# Fitting a nanobody to an ArsR family regulator

The starting design is a nanobody modelled against an ArsR family transcriptional regulator from Methanosarcina. Every structure and binding outcome here comes from computation rather than experiment.

Target: MKKYIFTAFAVGMMRSNLITILLSSEKRTNLLILLKEKPRTIEEINNELDTNSVAILPQLKKLKENGLVIQEKKIYKLSLLGKIIVRKMDSLVKAFRRLENDCK

Starting nanobody: QVQLVESGGGLVQAGGSLRLSCVVSGSTFSSYDMGWYRQAPGKQRELVAAISTRGSTTYVDSVKGRFTISKDNAKKTVYLQMNSLKPEDTADYFCNLVILGDDIQQVWGQGTQVTVSS

Predicted structure:
Amino acid sequence: MKKYIFTAFAVGMMRSNLITILLSSEKRTNLLILLKEKPRTIEEINNELDTNSVAILPQLKKLKENGLVIQEKKIYKLSLLGKIIVRKMDSLVKAFRRLENDCK
Amino acid sequence: QVQLVESGGGLVQAGGSLRLSCVVSGSTFSSYDMGWYRQAPGKQRELVAAISTRGSTTYVDSVKGRFTISKDNAKKTVYLQMNSLKPEDTADYFCNLVILGDDIQQVWGQGTQVTVSS
């Protein structure tokens, strides 16, 4: 009984769409990788990703709402969770590329 | 106190064209990134097109080649030319701009309805 309750609680604590949020948008993935290097202003993000504030703000909002990014005025940075997720994501992407190459 | 007023929406047959306008009142027009969003019934608001202060443009894939965003600094107006309209383009269209001061502010218009009949 404890095992099933703990498993159900763990599933309830993880947002079911976190993987979907990350994998459904190359823009969001690139944004996370960019912020891994250092905190950045929105102007720096726009310049580095060749985008603009109207286009990038919805992506930043979605990352904030899911706890991956923290905003301080015009500066955005990864949360602790965001840093962990980006490290795991890079490892997962590399594993997928290896599997795809082996399987065609 | 920047305000946005959209116009140009309406009912159009599939394959037709509409031109949306967004007039900006208030301070300096050329200092803002601007764009168009849309929201269909039961769906979340999505970006359609954006234009930077330097004039570079971004489009959602579903409208590339059909929609064109442009601006006229003298008239303080942003346009969305919508060609080859499809029923799935039916939505409320909202003008948006971003003000980068000490904080980030977004300003939204009231919306203009576009309905594309088959």

Numbering runs sequentially along each chain, without an antibody scheme, and residues belong to the binder unless marked as the target's.

In CDR3, Val98, Leu100, Ile104 and Gln106 cover a largely hydrophobic patch around target Ile42 and Leu57. Framework Tyr37 and Leu47 lean on the helix carrying target Val54 and Ala55, while CDR1's Asp33 hydrogen-bonds to the backbone of target Ser53. Each variant is made from, and compared with, the best design so far: the baseline.

## 1. Positions 35 and 58

The variant with Gly35 to Thr and Thr58 to Val is predicted to bind far less strongly. Both original residues only graze the target, Gly35 at target Val54. The variant has no reliable pose, so crowding there is only a guess.

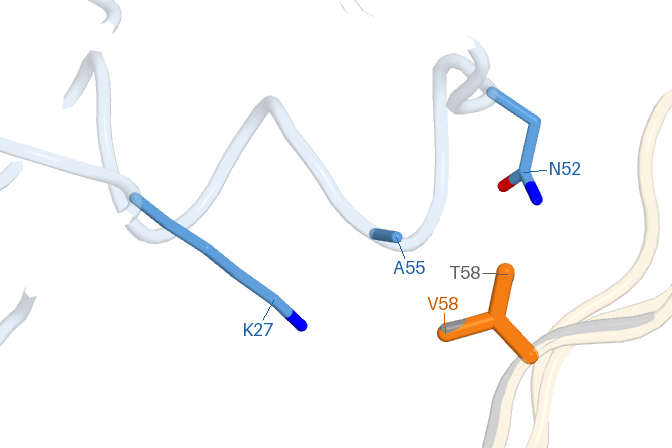
Thr58 to Val on the baseline pose near target Lys27, Asn52 and Ala55, with the old side chain gray, the new orange and the target blue. In every panel, a dashed line is a polar contact in that particular model; the description keeps to bonds found in a majority of the models.

## 2. Positions 58 and 102

Checked in silico, Thr58 to Glu with Asp102 to Glu looks like an upgrade. In CDR2, the longer, acidic Glu58 forms a salt bridge with target Lys27 and a hydrogen bond to target Thr51. Position 102 stays peripheral, making Glu58 the likelier contributor, though neither is tested alone. Both enter the baseline.

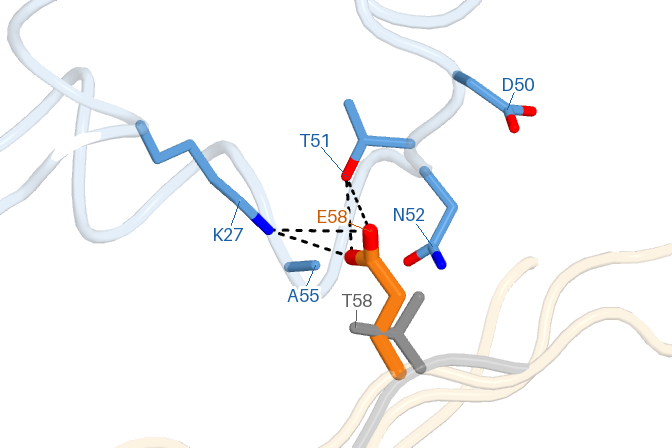
Thr58 to Glu beside target Lys27, Thr51 and Ala55.

## 3. Positions 33 and 100

With Asp33 to Trp and Leu100 to Ile, predicted affinity falls sharply. No dependable pose emerges. Tryptophan cannot copy aspartate's hydrogen bonding to target Ser53, a possible cause.

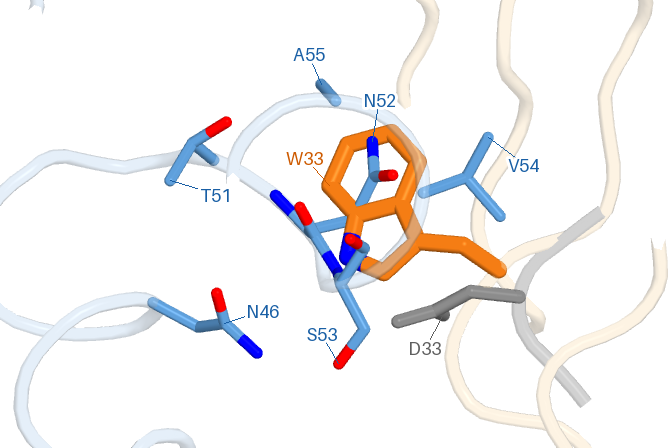
Asp33 to Trp on the baseline pose, near target Asn52 and Ser53.

## 4. Positions 33 and 101

For Asp33 to Ser with Gly101 to Asp, the computed verdict is an impaired binder. Position 101 keeps its backbone hydrogen bond to target Lys74, but Ser33 loses the bonds to target Ser53, suggesting that the carboxylate matters.

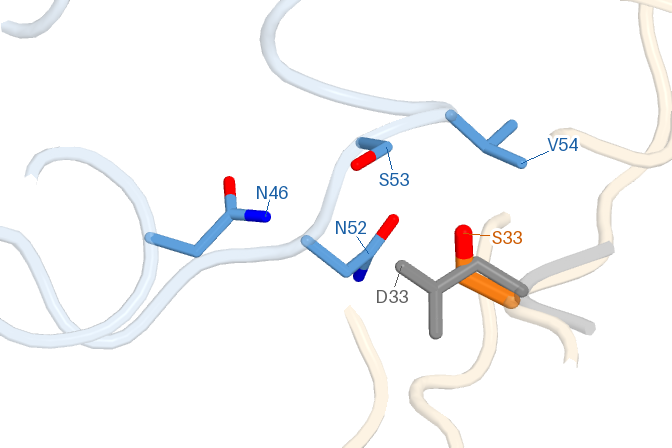
Asp33 to Ser beside target Asn52, Ser53 and Val54.

## 5. Positions 51, 101 and 104

Here Ile51 to Ser, Gly101 to Asp and Ile104 to Leu come together, and modelled binding is diminished. Leu104 keeps isoleucine's partners, but position 101 loses its bond to target Lys74 and Leu100 leaves target Ile42. CDR3 may sit less snugly.

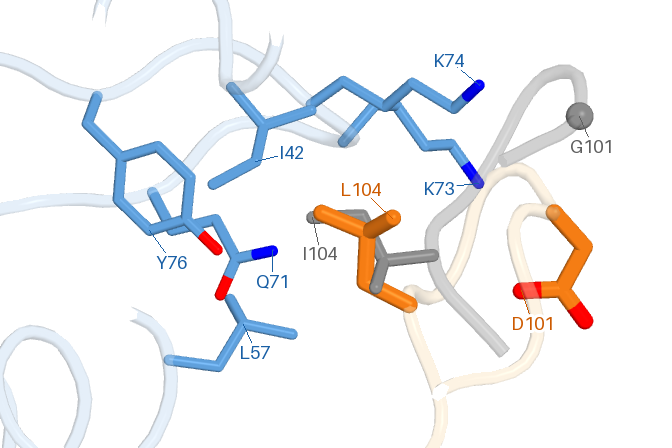
Ile104 to Leu and Gly101 to Asp among target Ile42, Leu57, Lys74 and Tyr76.

## 6. Positions 35, 50 and 104

The Gly35 to Val, Ala50 to Thr and Ile104 to Met variant is expected to bind much more weakly. It cannot be placed with confidence. Gly35 and Ala50 both border target Val54, so enlarging them may crowd that helix.

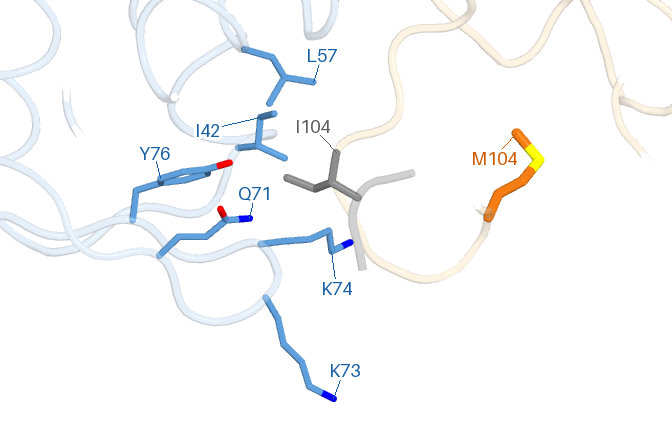
Ile104 to Met on the baseline pose, near target Ile42, Leu57 and Tyr76.

## 7. Positions 51 and 106

In silico, Ile51 to Pro with Gln106 to Glu looks like an improvement. Glu106 still rests on target Leu57, and its charge adds a salt bridge to target Lys61. The backbones of Pro51 and Met34 gain hydrogen bonds to target Asn52, perhaps because proline restrains the local shape. Both substitutions are carried forward.

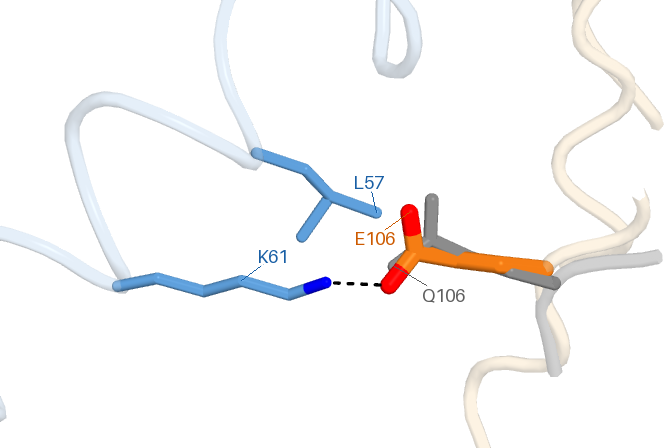
Gln106 to Glu beside target Leu57 and Lys61.

## 8. Positions 33 and 96

With Asp33 to Lys and Asn96 to Lys, predicted affinity drops far below the baseline. There is no trustworthy pose to inspect. Long, positive side chains plausibly suit neither Asp33's hydrogen-bonding site at target Ser53 nor Asn96's place against target Val54.

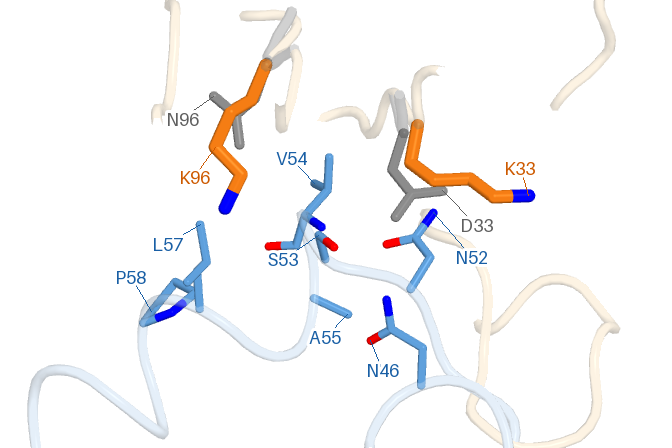
Asp33 to Lys and Asn96 to Lys on the baseline pose, near target Ser53 and Val54.

## 9. Positions 54, 103 and 104

For Arg54 to Tyr, Asp103 to Glu and Ile104 to Arg, the computed verdict is a severely impaired binder. Its placement is uncertain, but tyrosine cannot keep Arg54's salt bridge to target Asp50, and Arg104 would bring charge into a hydrophobic patch.

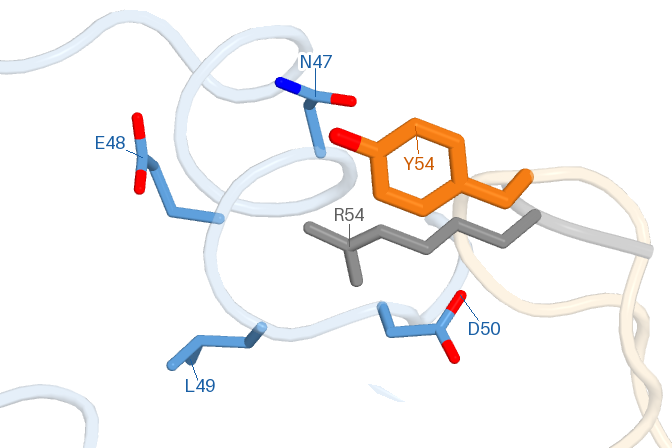
Arg54 to Tyr on the baseline pose, near target Asn47 and Asp50.

## 10. Positions 104 and 106

Here Ile104 to Met joins Glu106 to Trp, and modelled binding is greatly diminished. Met104 loses isoleucine's contact with target Lys74 and Tyr76. Trp106 spreads over target Val54, Leu57 and Pro58 but gives up the salt bridge, and the added packing apparently fails to compensate.

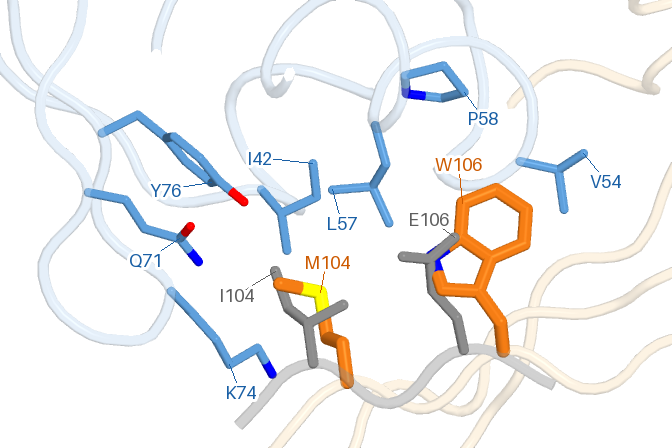
Ile104 to Met and Glu106 to Trp among target Ile42, Leu57, Pro58 and Tyr76.

## 11. Positions 35 and 53

The Gly35 to Asn and Thr53 to Val variant is predicted to bind less strongly. Valine lacks the hydroxyl that bonds to the backbone of target Asn46 and Thr51. Asn35 gains a hydrogen bond to target Asn52, but Met34 and Tyr37 lose their own bonds to the target.

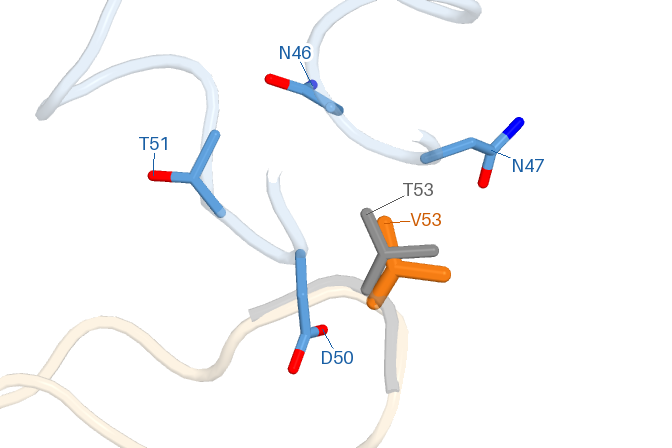
Thr53 to Val beside target Asn46, Asn47, Asp50 and Thr51.

## 12. Positions 34, 101 and 106

Checked in silico, Met34 to Ser, Gly101 to Ala and Glu106 to Arg look like a downgrade. The backbone bonds at 34 and 101 survive. The likelier problem is Arg106, which replaces the salt bridge to target Lys61 with a like charge.

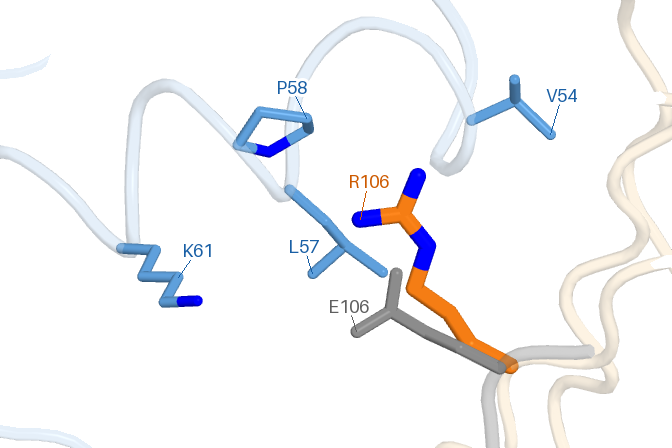
Glu106 to Arg beside target Leu57, Pro58 and Lys61.

## 13. Positions 53 and 101

With Thr53 to Lys and Gly101 to Ile, predicted affinity decreases. Ile101 keeps the backbone bond to target Lys74. Lys53 gains one to target Asp50 but loses threonine's bonds to target Asn46 and Thr51, again suggesting a site suited to a small hydroxyl-bearing residue.

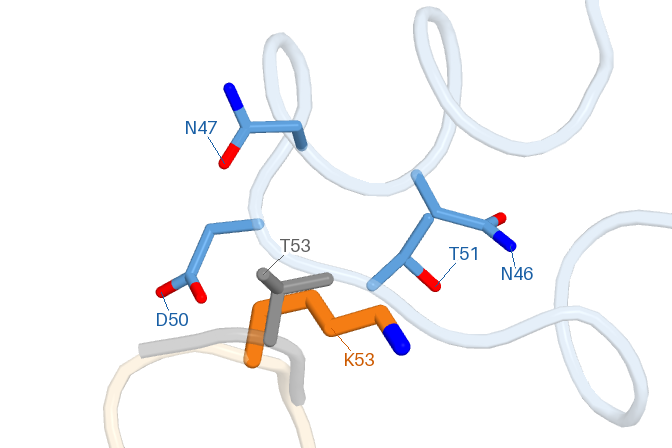
Thr53 to Lys beside target Asn46, Asp50 and Thr51.

## 14. Positions 35 and 103

For Gly35 to Ala with Asp103 to Gly, the computed verdict is a much poorer binder. Ala35 presses on target Val54, while Met34 and Thr53 lose hydrogen bonds. Even a methyl may displace its neighbours, or Gly103 may loosen CDR3; the contacts do not fully explain so large a drop.

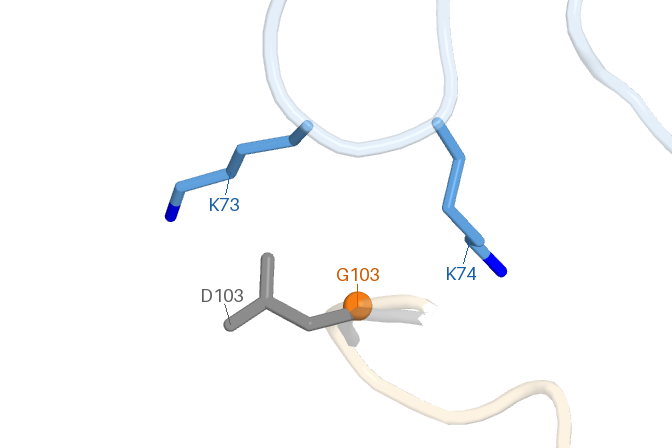
Asp103 to Gly beside target Lys73 and Lys74.

## 15. Positions 56 and 104

Here Ser56 to His accompanies Ile104 to Met, and modelled binding weakens. His56 loses serine's hydrogen bond to target Asp50. Methionine again misses target Lys74 and Tyr76, and Gly101's backbone bond disappears, so branched isoleucine seems the better fit.

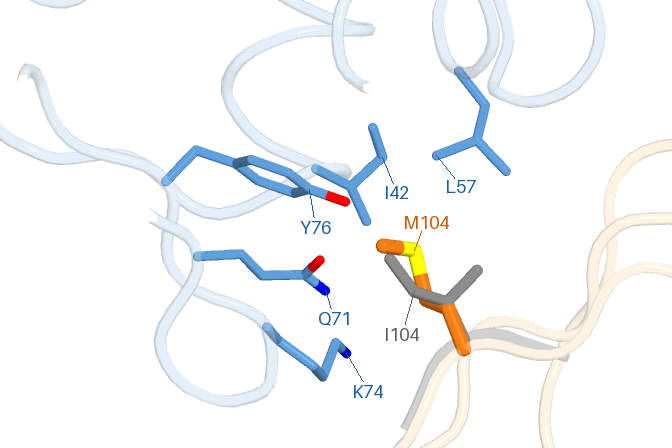
Ile104 to Met among target Ile42, Leu57, Lys74 and Tyr76.

## 16. Positions 100 and 104

The Leu100 to Thr and Ile104 to Thr variant is expected to bind less strongly. Thr100 gains a hydrogen bond to target Glu43, but the smaller, more polar Thr104 retains only target Leu57, probably leaving the patch underfilled.

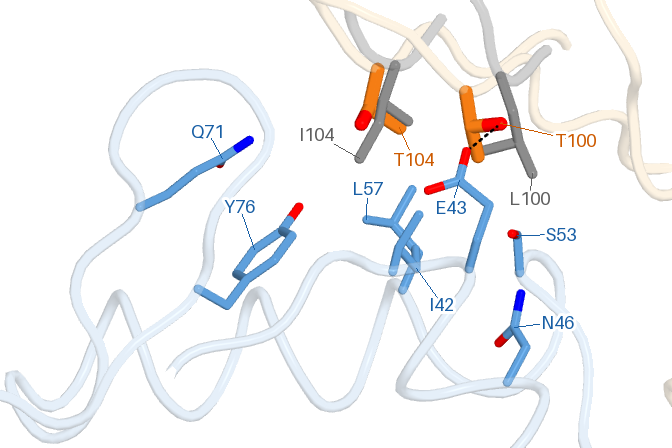
Leu100 to Thr and Ile104 to Thr among target Ile42, Glu43, Leu57 and Tyr76.

## 17. Positions 50, 102 and 106

In silico, Ala50 to Thr, Glu102 to Trp and Glu106 to Trp look like a major downgrade. Thr50 bonds to target Asn52 while Met34 lets go of it. Trp102 finds little to touch, and Trp106 forfeits the salt bridge to target Lys61, so the extra bulk seems to buy little.

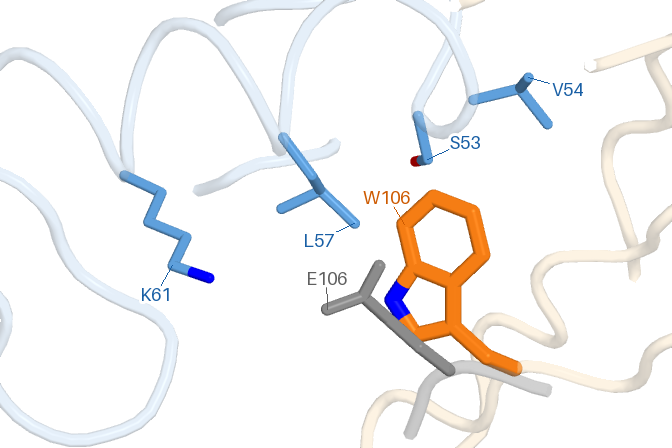
Glu106 to Trp beside target Leu57 and Lys61.

## 18. Positions 51, 102 and 106

With Pro51 to Ile, Glu102 to Asp and Glu106 to Gln, predicted affinity declines. Restoring these starting residues removes the backbone bonds to target Asn52 and the salt bridge to target Lys61, supporting the interpretation of variant 7.

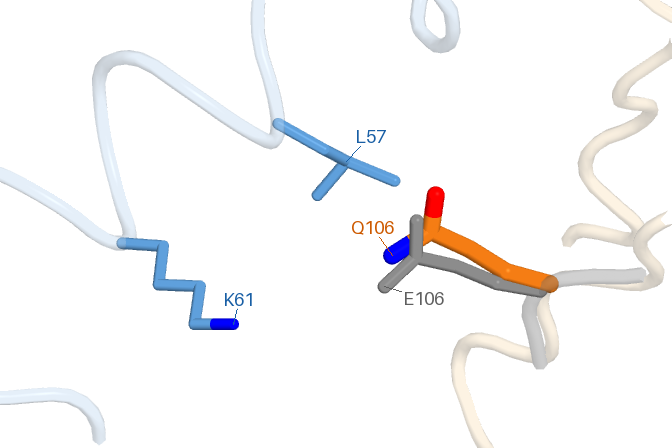
Glu106 to Gln beside target Leu57 and Lys61.

## 19. Positions 52, 96 and 100

For Ser52 to Leu, Asn96 to Glu and Leu100 to Ile, the computed verdict is an improved binder. Ile100 reaches target Ile42 as well as Glu43, and Glu96 stays against target Val54. Leu52 lies on target Asp50 and Thr51 without serine's hydrogen bond, and Arg54, Ser56 and Glu58 also lose polar contacts. Better hydrophobic packing may outweigh these losses, but the contacts do not settle it. All three substitutions are kept.

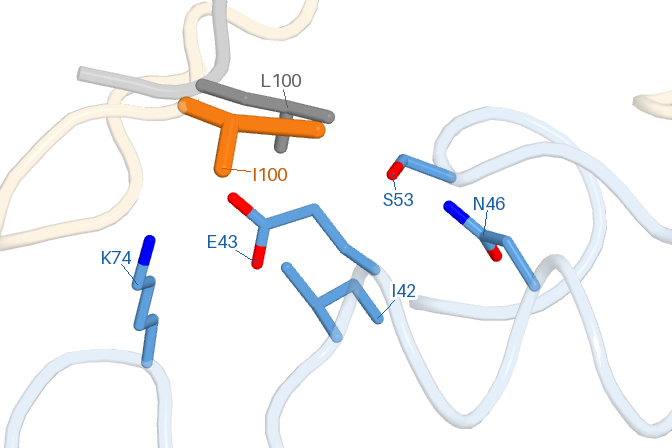
Leu100 to Ile beside target Ile42 and Glu43.

## What this target wants

Variant 19 is the best design overall, with a confidently modelled interface and far better predicted binding than the start. It carries Ile51 to Pro, Ser52 to Leu, Thr58 to Glu, Asn96 to Glu, Leu100 to Ile, Asp102 to Glu and Gln106 to Glu.

Final nanobody: QVQLVESGGGLVQAGGSLRLSCVVSGSTFSSYDMGWYRQAPGKQRELVAAPLTRGSTEYVDSVKGRFTISKDNAKKTVYLQMNSLKPEDTADYFCELVIIGEDIQEVWGQGTQVTVSS

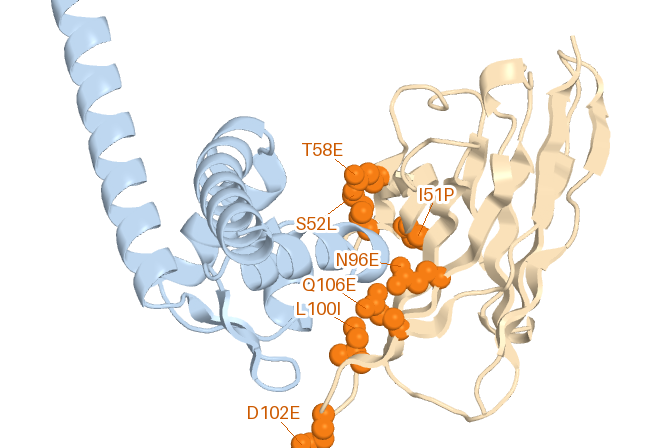
The final complex, with the target pale blue, the binder pale orange and side chains that differ from the start as orange spheres.

Because substitutions always come in groups, preferences at single positions remain inferences. The predictions favor acidic side chains facing the target's lysines: Glu58 at target Lys27, Glu106 at target Lys61 and, in the final model, Glu102 at target Lys73. They also favor branched hydrophobic residues, Val98, Ile100 and Ile104, over the patch around target Ile42 and Leu57.

Along the target's stretch from Asn46 to Val54, they favor precise hydrogen bonding from Asp33's carboxylate, the hydroxyls of Thr53 and Tyr37, and the backbones of Met34 and Pro51. They argue against enlarging Gly35, Ala50 or Gly101, replacing Asp33, Thr53 or Ile104, and giving up the negative charge at 106.